Designing a nanobody against a xylanase inhibitor domain

A tyrosine is the landmark of this site, its ring projecting from a strand with a phenylalanine nearby and loops on either side. The target it belongs to is a xylanase inhibitor N-terminal domain-containing protein from the BOP clade of grasses, and the binder is a nanobody of 116 residues. Every structure here, and every effect on binding, is predicted by computation and has not been measured.

Target sequence: MESKLQIISAFLLLFCLCRRGEALCSLSDLVVTQTTVPGQIADEPFYHVTVENRCICTQTDVKLSCAGFDSPMHVDPSIIRRDGDLCTLNDGGPVTNDRTVSFYYAGKTRVSFAPVSSTISCS

Starting nanobody: QVQLQESGGGLVQAGGSLRLSCAASGNISRFFFMGWYRQAPGKEREFVAGIFDDDIVYADSVKGRFTISRDNAKNTVYLQMNSLKPEDTAVYYCAAQPKGSAYLYWGQGTQVTVSS

Predicted complex (target, then binder):
Amino acid sequence: MESKLQIISAFLLLFCLCRRGEALCSLSDLVVTQTTVPGQIADEPFYHVTVENRCICTQTDVKLSCAGFDSPMHVDPSIIRRDGDLCTLNDGGPVTNDRTVSFYYAGKTRVSFAPVSSTISCS
Amino acid sequence: QVQLQESGGGLVQAGGSLRLSCAASGNISRFFFMGWYRQAPGKEREFVAGIFDDDIVYADSVKGRFTISRDNAKNTVYLQMNSLKPEDTAVYYCAAQPKGSAYLYWGQGTQVTVSS
């Protein structure tokens, strides 16, 4: 009887710790990776950018710093849209733990994309 | 959601050929990107070939030996691999990004082994 209650309490504690993942998630769980893709578009280097969320909680309204982002290659603005030196990722939509956001661009110099802000949702 | 299923991997002797297929399923009908990556043991996953809208890009190590093609009606991408070398041995992954989607989807991978 008491050992069953202790096991149930341990499971409830583990469940609470999993829900507290909301409090442990942060902007730094968004990892931006950028690689050069072989070839060129419009005689400029071609890059692949991925944004991965390492937190089990979804992050939305993600903004990246993107000074100098000016791709001669068309980049779908619903995926990444520039406003000054900030870019809105996925039109403010989710970056989930299990789905990487991806876009490609061309440019003479590599743009330093970095997360600036997000909203963390652990519903 | 998009699911990708690779097929066509296997064991082949050096100088041989294989054709990989990747069929996409789900509620998405068109893709901005469909392509192939590979990962050899102890190495990082690397780009092999891809179709970006109508532009085809190959890694230098496979140019002239591999040909990527697409059947839009079947949402399927193919990789014809000719003149295979032992260094082509890897797990080959299909990757695809639907038009209007920010998400890149991955297949489960198919093993290609080239014996000398």
């Amino acid at each position: 009887m008491e050992s069953k209650l202790q096991i149930i309490s341990a499971f409830l504690l583990l469940f609470c710790l999993c829900r507290r993942g909301e409090a442990l998630c942060s902007l730094s769980d968004l990892v931006v990776t950028q690689t050069t893709v072989p070839g060129q578009i419009a005689d400029e280097p071609f890059y692949h950018v991925t944004v991965e969320n390492r937190c089990i909680c979804t992050q939305t309204d993600v903004k990246l710093s993107c000074a100098g982002f000016d791709s001669p290659m068309h980049v779908d603005p619903s995926i990444i849209r520039r406003d000054g030196d900030l870019c809105t990722l996925n039109d403010g939509g989710p970056v989930t733990n299990d789905r990487t956001v991806s876009f490609y661009y061309a440019g003479k110099t590599r743009v330093s994309f970095a997360p600036v802000s997000s909203t963390i949702s652990c519903s | 959601q998009v699911q990708l299923q690779e097929s066509g991997g296997g064991l082949v002797q050096a100088g041989g050929s294989l054709r990989l297929s990747c069929a996409a399923s789900g509620n998405i009908s068109r893709f901005f990107f469909m392509g192939w990556y590979r990962q050899a043991p102890g190495k990082e996953r690397e780009f092999v070939a891809g179709i970006f809208d109508d532009d085809i890009v190959y890694a230098d190590s496979v140019k002239g030996r591999f040909t990527i093609s697409r059947d839009n009606a079947k949402n399927t991408v193919y990789l014809q691999m000719n003149s295979l070398k032992p260094e082509d041995t890897a797990v080959y992954y299909c990757a695809a990004q639907p038009k209007g989607s920010a998400y890149l989807y991955w297949g489960q991978g198919t093993q290609v082994t080239v014996s000398s």

Residues are numbered sequentially along each chain, without an antibody numbering scheme. The landmark is the target's Tyr104. In the starting model, binder Phe32 in CDR1 and Phe52 in CDR2 rest against it, while framework Phe47 covers target Val37 and Pro38. CDR3 runs alongside target residues 99 to 102 and forms backbone hydrogen bonds with them. Every swap is made in the binder, and each design is compared with the baseline, the best design so far.

1. Swapping valine 57 to tyrosine in CDR2 makes the modelled interface deteriorate sharply. The valine only grazes target Val37 and Pro38, yet with tyrosine there is no reliable placement of the nanobody. A light contact need not mean spare room, and the ring may be too large to fit beside this target loop. The valine stays.

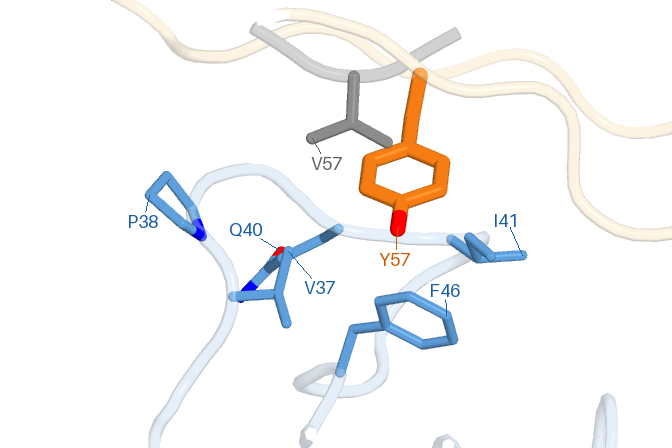
Valine 57 to tyrosine near target Val37, Pro38, Ile41 and Phe46, with the old side chain gray, the new one orange and the target's residues blue. In every panel, a dashed line is a polar contact in that particular model; some don't hold up in repeat predictions, and the text doesn't count them.

2. With arginine 30 to serine in CDR1, the modelled interface is essentially unchanged. Neither side chain keeps a lasting contact with the target, which probably explains why losing a long, charged group matters so little. The baseline keeps its arginine.

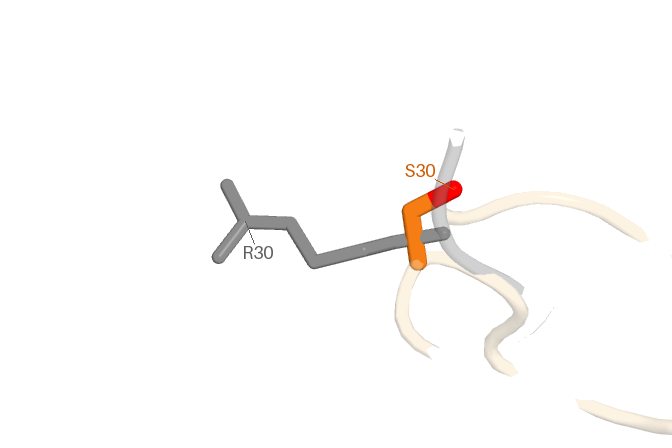
Arginine 30 to serine, with no target residue close enough to be drawn.

3. Leucine 104 to arginine, in CDR3, brings a severe deterioration of the modelled interface. The leucine lies against target Ser102 and pairs its backbone with that of target Thr100, whereas the arginine design has no dependable docked structure. A long, charged side chain is plausibly hard to accommodate where the chains run so close. The swap is dropped.

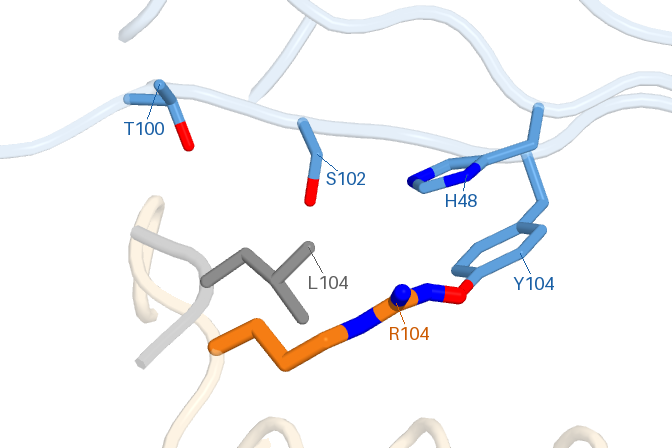
Leucine 104 to arginine beside target His48, Thr100, Ser102 and Tyr104.

4. The modelled interface deteriorates when CDR3 takes the swap glycine 100 to phenylalanine. Glycine sits at the fringe of target Asp76 and Ser78, and the new ring presses against Asp76. A nonpolar ring is a poor partner for a carboxylate, and the loop may also need glycine's flexibility. Glycine is retained.

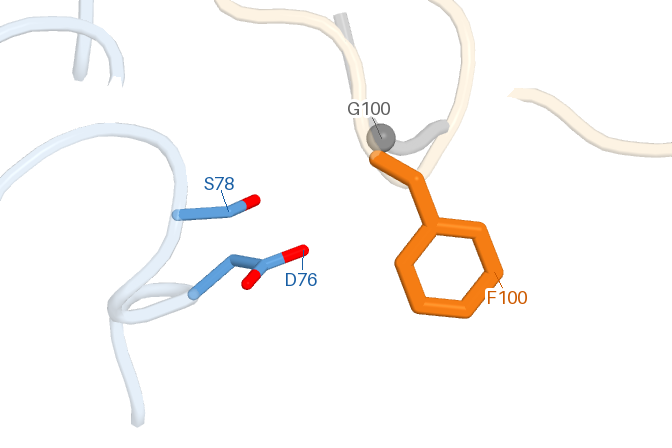
Glycine 100 to phenylalanine beside target Asp76 and Ser78.

5. Phenylalanine 52 to tyrosine adds just a hydroxyl to CDR2, and the modelled interface deteriorates. Either ring lies on target Phe46 and Tyr104. Around it, binder Asp55 gains contact with target Ile41 and binder Val57 with target Val37 and Pro38, but binder Phe32 leaves target Met73. The hydroxyl may be unwelcome in this largely nonpolar patch, so that its neighbours shift. The starting design remains the baseline.

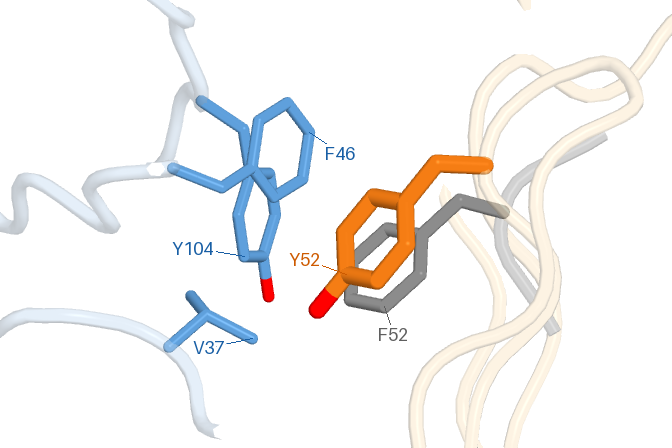
Phenylalanine 52 to tyrosine among target Val37, Phe46 and Tyr104.

6. This design combines alanine 59 to tyrosine in CDR2 with tyrosine 103 to tryptophan in CDR3, and its modelled interface deteriorates. The new Tyr59 settles on target Pro38, which alanine hardly reaches. Tryptophan keeps contact with target Arg99 and Val101 and adds Thr100, but lacks the tyrosine's hydrogen bonds to target Asn90 and the backbone of Pro94. That loss is a plausible cost, although the swaps cannot be judged separately. Neither is kept.

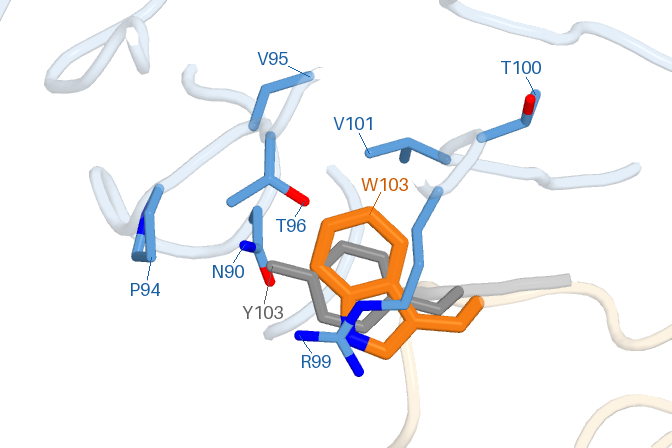
Tyrosine 103 to tryptophan near target Asn90, Pro94, Arg99, Thr100 and Val101.

7. Phenylalanine 33 to alanine in CDR1, together with tyrosine 58 to glycine in CDR2, leaves the modelled interface about level. Alanine sits more snugly against target Tyr104 than the ring does, position 58 skims target Pro38 either way, and binder Asp55 picks up target Ile41. Neither ring seems to contribute much in this baseline, which stays as it is.

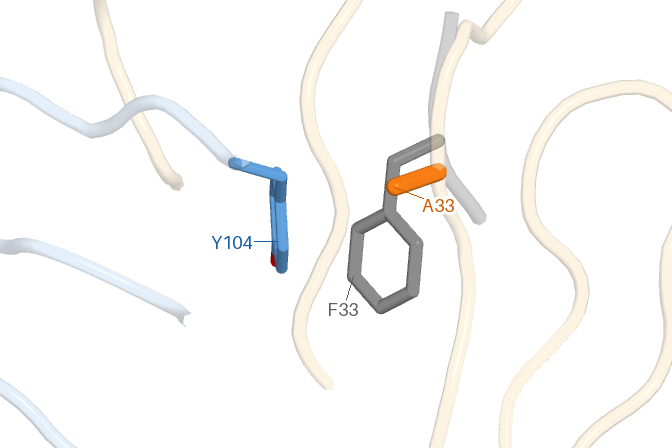
Phenylalanine 33 to alanine beside target Tyr104.

8. The modelled interface holds steady with aspartate 53 to asparagine in CDR2 and leucine 104 to alanine in CDR3. Position 53 has no persistent target contact in either form. Alanine at 104 only brushes target Thr100 and Ser102, giving up leucine's closer hold. A small nonpolar residue thus appears tolerable where arginine is not, at least in this pairing. Neither swap is carried forward.

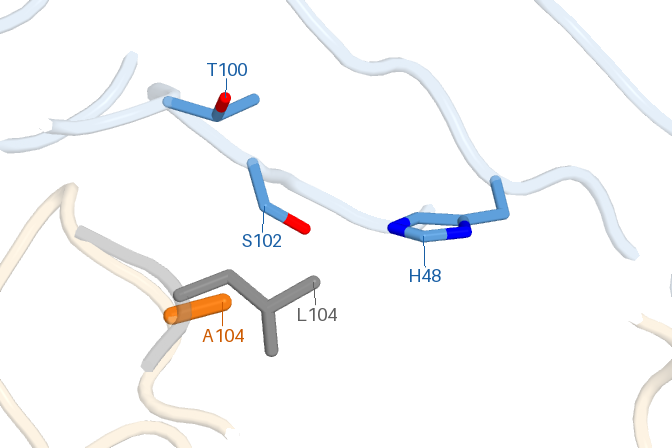
Leucine 104 to alanine near target His48, Thr100 and Ser102.

9. With serine 101 to phenylalanine in CDR3, the modelled interface improves. The ring's own contacts do not explain this, since it grazes target Ile79 just as serine does. The changes lie elsewhere: the backbone of binder Gly100 hydrogen-bonds to target Asp76, binder Tyr103 meets target Thr100, and binder Asp55 meets target Ile41, while binder Leu104 eases off target Ser102. The phenylalanine may act by favouring a different loop shape. This design becomes the baseline.

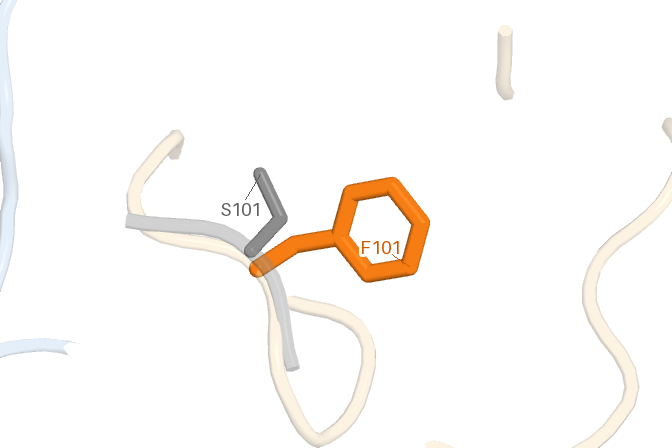
Serine 101 to phenylalanine, with no target residue near enough to appear.

10. Tyrosine 103 to leucine in CDR3 makes the modelled interface deteriorate drastically. In the current baseline the tyrosine spreads across target Arg99, Thr100 and Val101, and with leucine no convincing complex forms. A broad, flat ring probably covers this stretch in a way that a shorter, branched side chain cannot. Tyrosine stays.

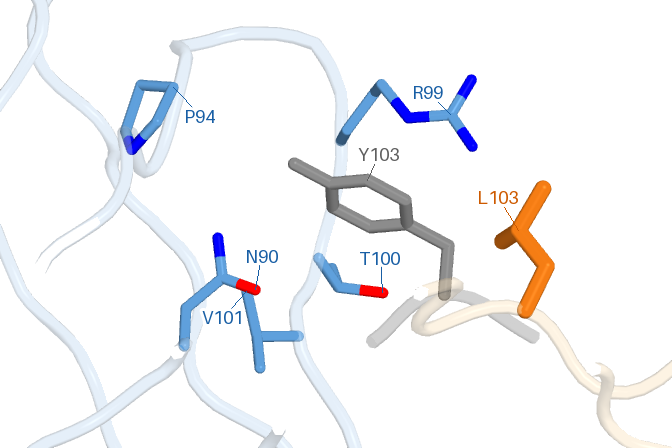
Tyrosine 103 to leucine near target Asn90, Pro94, Arg99, Thr100 and Val101.

11. Under the paired CDR3 swaps glutamine 97 to leucine and phenylalanine 101 to asparagine, the modelled interface again deteriorates steeply. The nanobody's position becomes uncertain. Glutamine hydrogen-bonds to both the backbone and the side chain of target Ser102, which leucine's side chain cannot do. The design also gives up the helpful ring at 101, near target Ile79, so either swap or both may be responsible. Both are discarded.

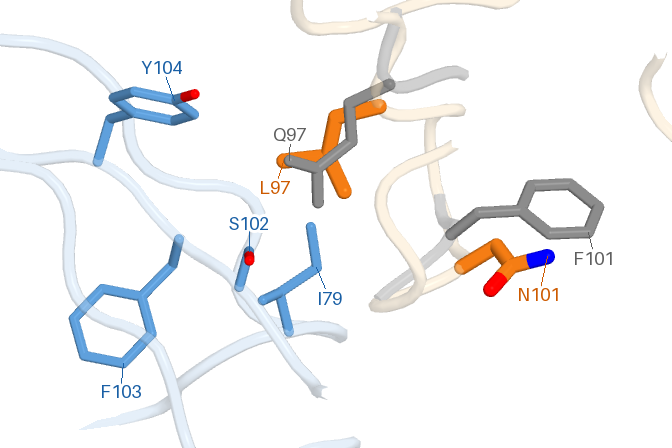
Glutamine 97 to leucine and phenylalanine 101 to asparagine, with target Ile79, Ser102, Phe103 and Tyr104.

12. Phenylalanine 32 to asparagine in CDR1 comes with aspartate 55 to tyrosine in CDR2, and the modelled interface improves. Position 32 trades its contacts with target Met73 and Tyr104 for a hydrogen bond and close contact with target Asp76. Tyr55 keeps the aspartate's contact with target Ile41 and extends to Met73. The pair seems to match the surface better, with an amide facing the acid and a ring facing the nonpolar residues, though the share of each is unknown. Both enter the baseline.

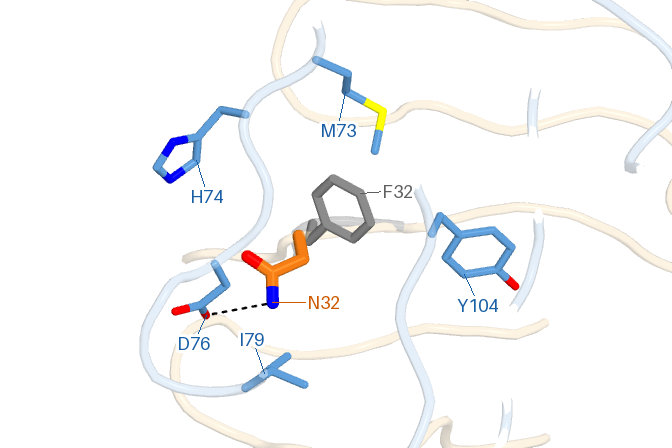
Phenylalanine 32 to asparagine among target Met73, His74, Asp76, Ile79 and Tyr104.

13. Tyrosine 58 to asparagine in CDR2 makes no appreciable difference to the modelled interface. Tyrosine lightly touches target Pro38 and Gly39, and asparagine just reaches Pro38. As with the earlier glycine, the position appears too peripheral for its side chain to matter. The baseline is unchanged.

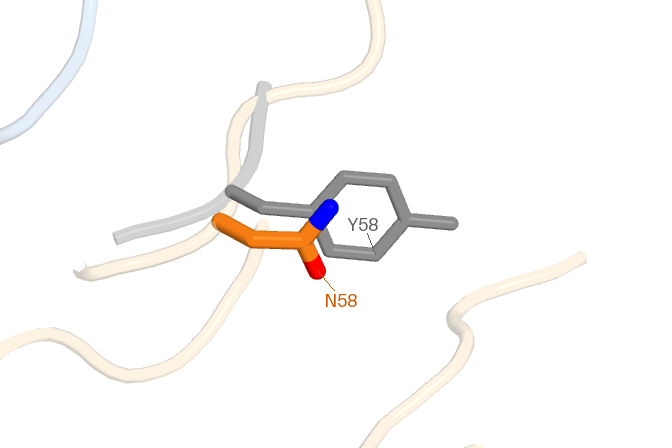
Tyrosine 58 to asparagine, with no target residue within drawing range.

14. After alanine 102 to tyrosine in CDR3, the modelled interface is neither better nor worse. Both residues touch target Asn90 and Val101 and pair their backbone with target Ser102. Tyrosine also reaches target Ile79, Arg99 and Thr100 and hydrogen-bonds to Thr96. However, binder Tyr103 loses target Thr100 and Val101, and binder Val57 loses target Gly39. The new ring seems to gain at its neighbour's expense, and alanine is kept.

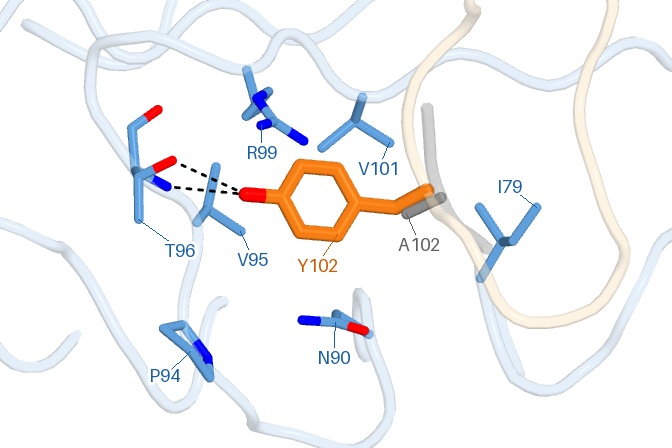
Alanine 102 to tyrosine among target Ile79, Asn90, Thr96, Arg99 and Val101.

15. Pairing aspartate 53 to asparagine in CDR2 with leucine 104 to isoleucine in CDR3 improves the modelled interface. Aspartate scarcely meets target His74, whereas asparagine hydrogen-bonds to its backbone. Leucine by now only skims target His48, Ser102 and Tyr104, and isoleucine sits firmly on Ser102 and Tyr104. Binder Ala59 loses contact with target Pro38. The same asparagine brings no gain in design 8, but its partner swap and baseline differ there, so neither residue can take sole credit. Both are carried forward.

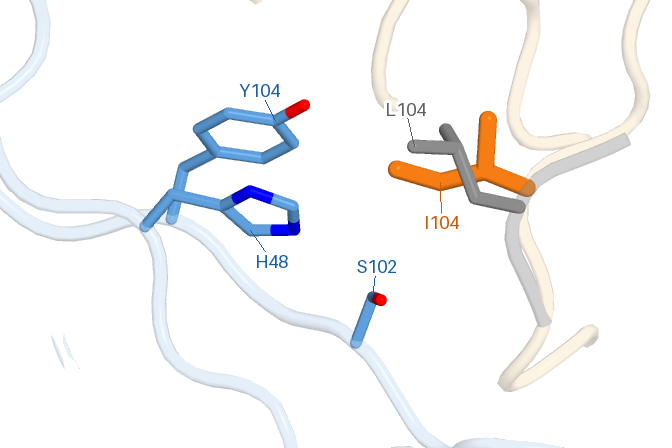
Leucine 104 to isoleucine beside target His48, Ser102 and Tyr104.

16. With arginine 30 to serine and asparagine 32 to phenylalanine, both in CDR1, the modelled interface deteriorates greatly. Position 30 still makes no lasting contact. The restored ring lies on target His74, Val75 and Tyr104, and the hydrogen bond to target Asp76 is gone. Binder Asn53 also loses its bond to target His74, and binder Phe52 leaves target Met73. Since the serine alone is neutral in design 2, the ring is the likelier cause, perhaps by crowding a region now arranged around asparagine. The baseline stands.

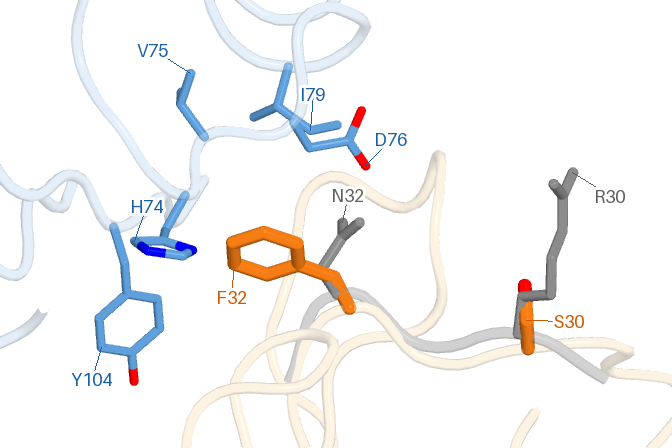
Asparagine 32 to phenylalanine and arginine 30 to serine, with target His74, Val75, Asp76, Ile79 and Tyr104.

17. Isoleucine 56 to threonine in CDR2 leaves the modelled interface much as it is. Neither residue engages the target steadily, so the added polarity probably has little to act on. The swap is not adopted.

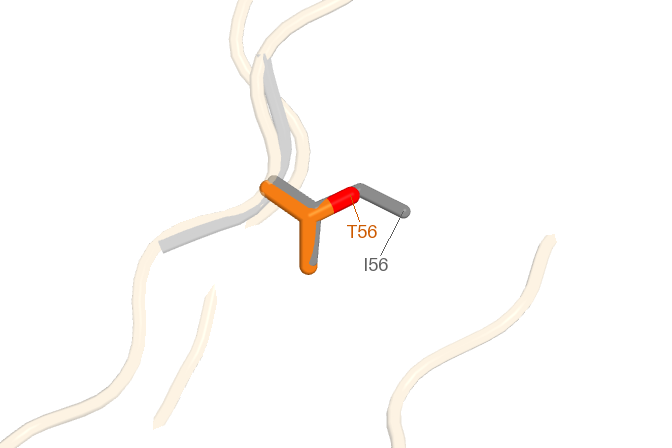
Isoleucine 56 to threonine, with no target residue close enough to be shown.

The best design overall is design 15, which differs from the start by Asn32, Asn53, Tyr55, Phe101 and Ile104. Its interface is predicted with confidence and is far better in the model than the starting one.

Final nanobody: QVQLQESGGGLVQAGGSLRLSCAASGNISRFNFMGWYRQAPGKEREFVAGIFNDYIVYADSVKGRFTISRDNAKNTVYLQMNSLKPEDTAVYYCAAQPKGFAYIYWGQGTQVTVSS

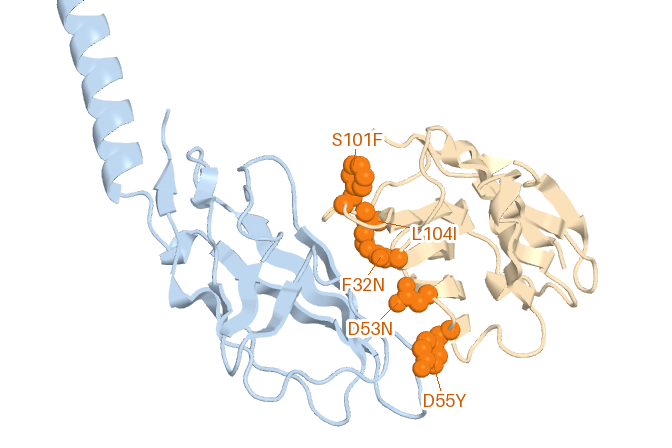
The whole final complex, with the target pale blue, the binder pale orange and the side chains that differ from the start as orange spheres.

The predictions favor a binder whose CDR3 lies closely along target residues 99 to 102. Binder Gln97 and the backbone of Ala102 hydrogen-bond to target Ser102, and tyrosine is the preferred residue at binder position 103, covering target Arg99 to Val101. Position 104 suits an uncharged, nonpolar side chain, with isoleucine in the best design. Glycine at 100 and phenylalanine at 101 appear to help through the shape of the loop.

Around target Phe46, Met73 and Tyr104, the models favor an unhydroxylated ring at binder position 52, with binder Phe33 and Ile104 also against Tyr104 and framework Tyr37 hydrogen-bonding to it. Binder Tyr55 spans target Ile41 and Met73, while Phe47 and the compact Val57 meet the target loop from Val37 to Ile41. Target Asp76 and the backbone of His74 call for polar partners, supplied by asparagines at binder positions 32 and 53. Binder positions 30, 56 and 58 tolerate the swaps tried.

The predictions argue against tyrosine at binder positions 52 and 57, phenylalanine at 100, leucine at 103 and arginine at 104. With less certainty, because these come from paired swaps, they also disfavor losing Gln97, placing tryptophan at 103, and returning phenylalanine to 32 once the polar contacts around it are in place.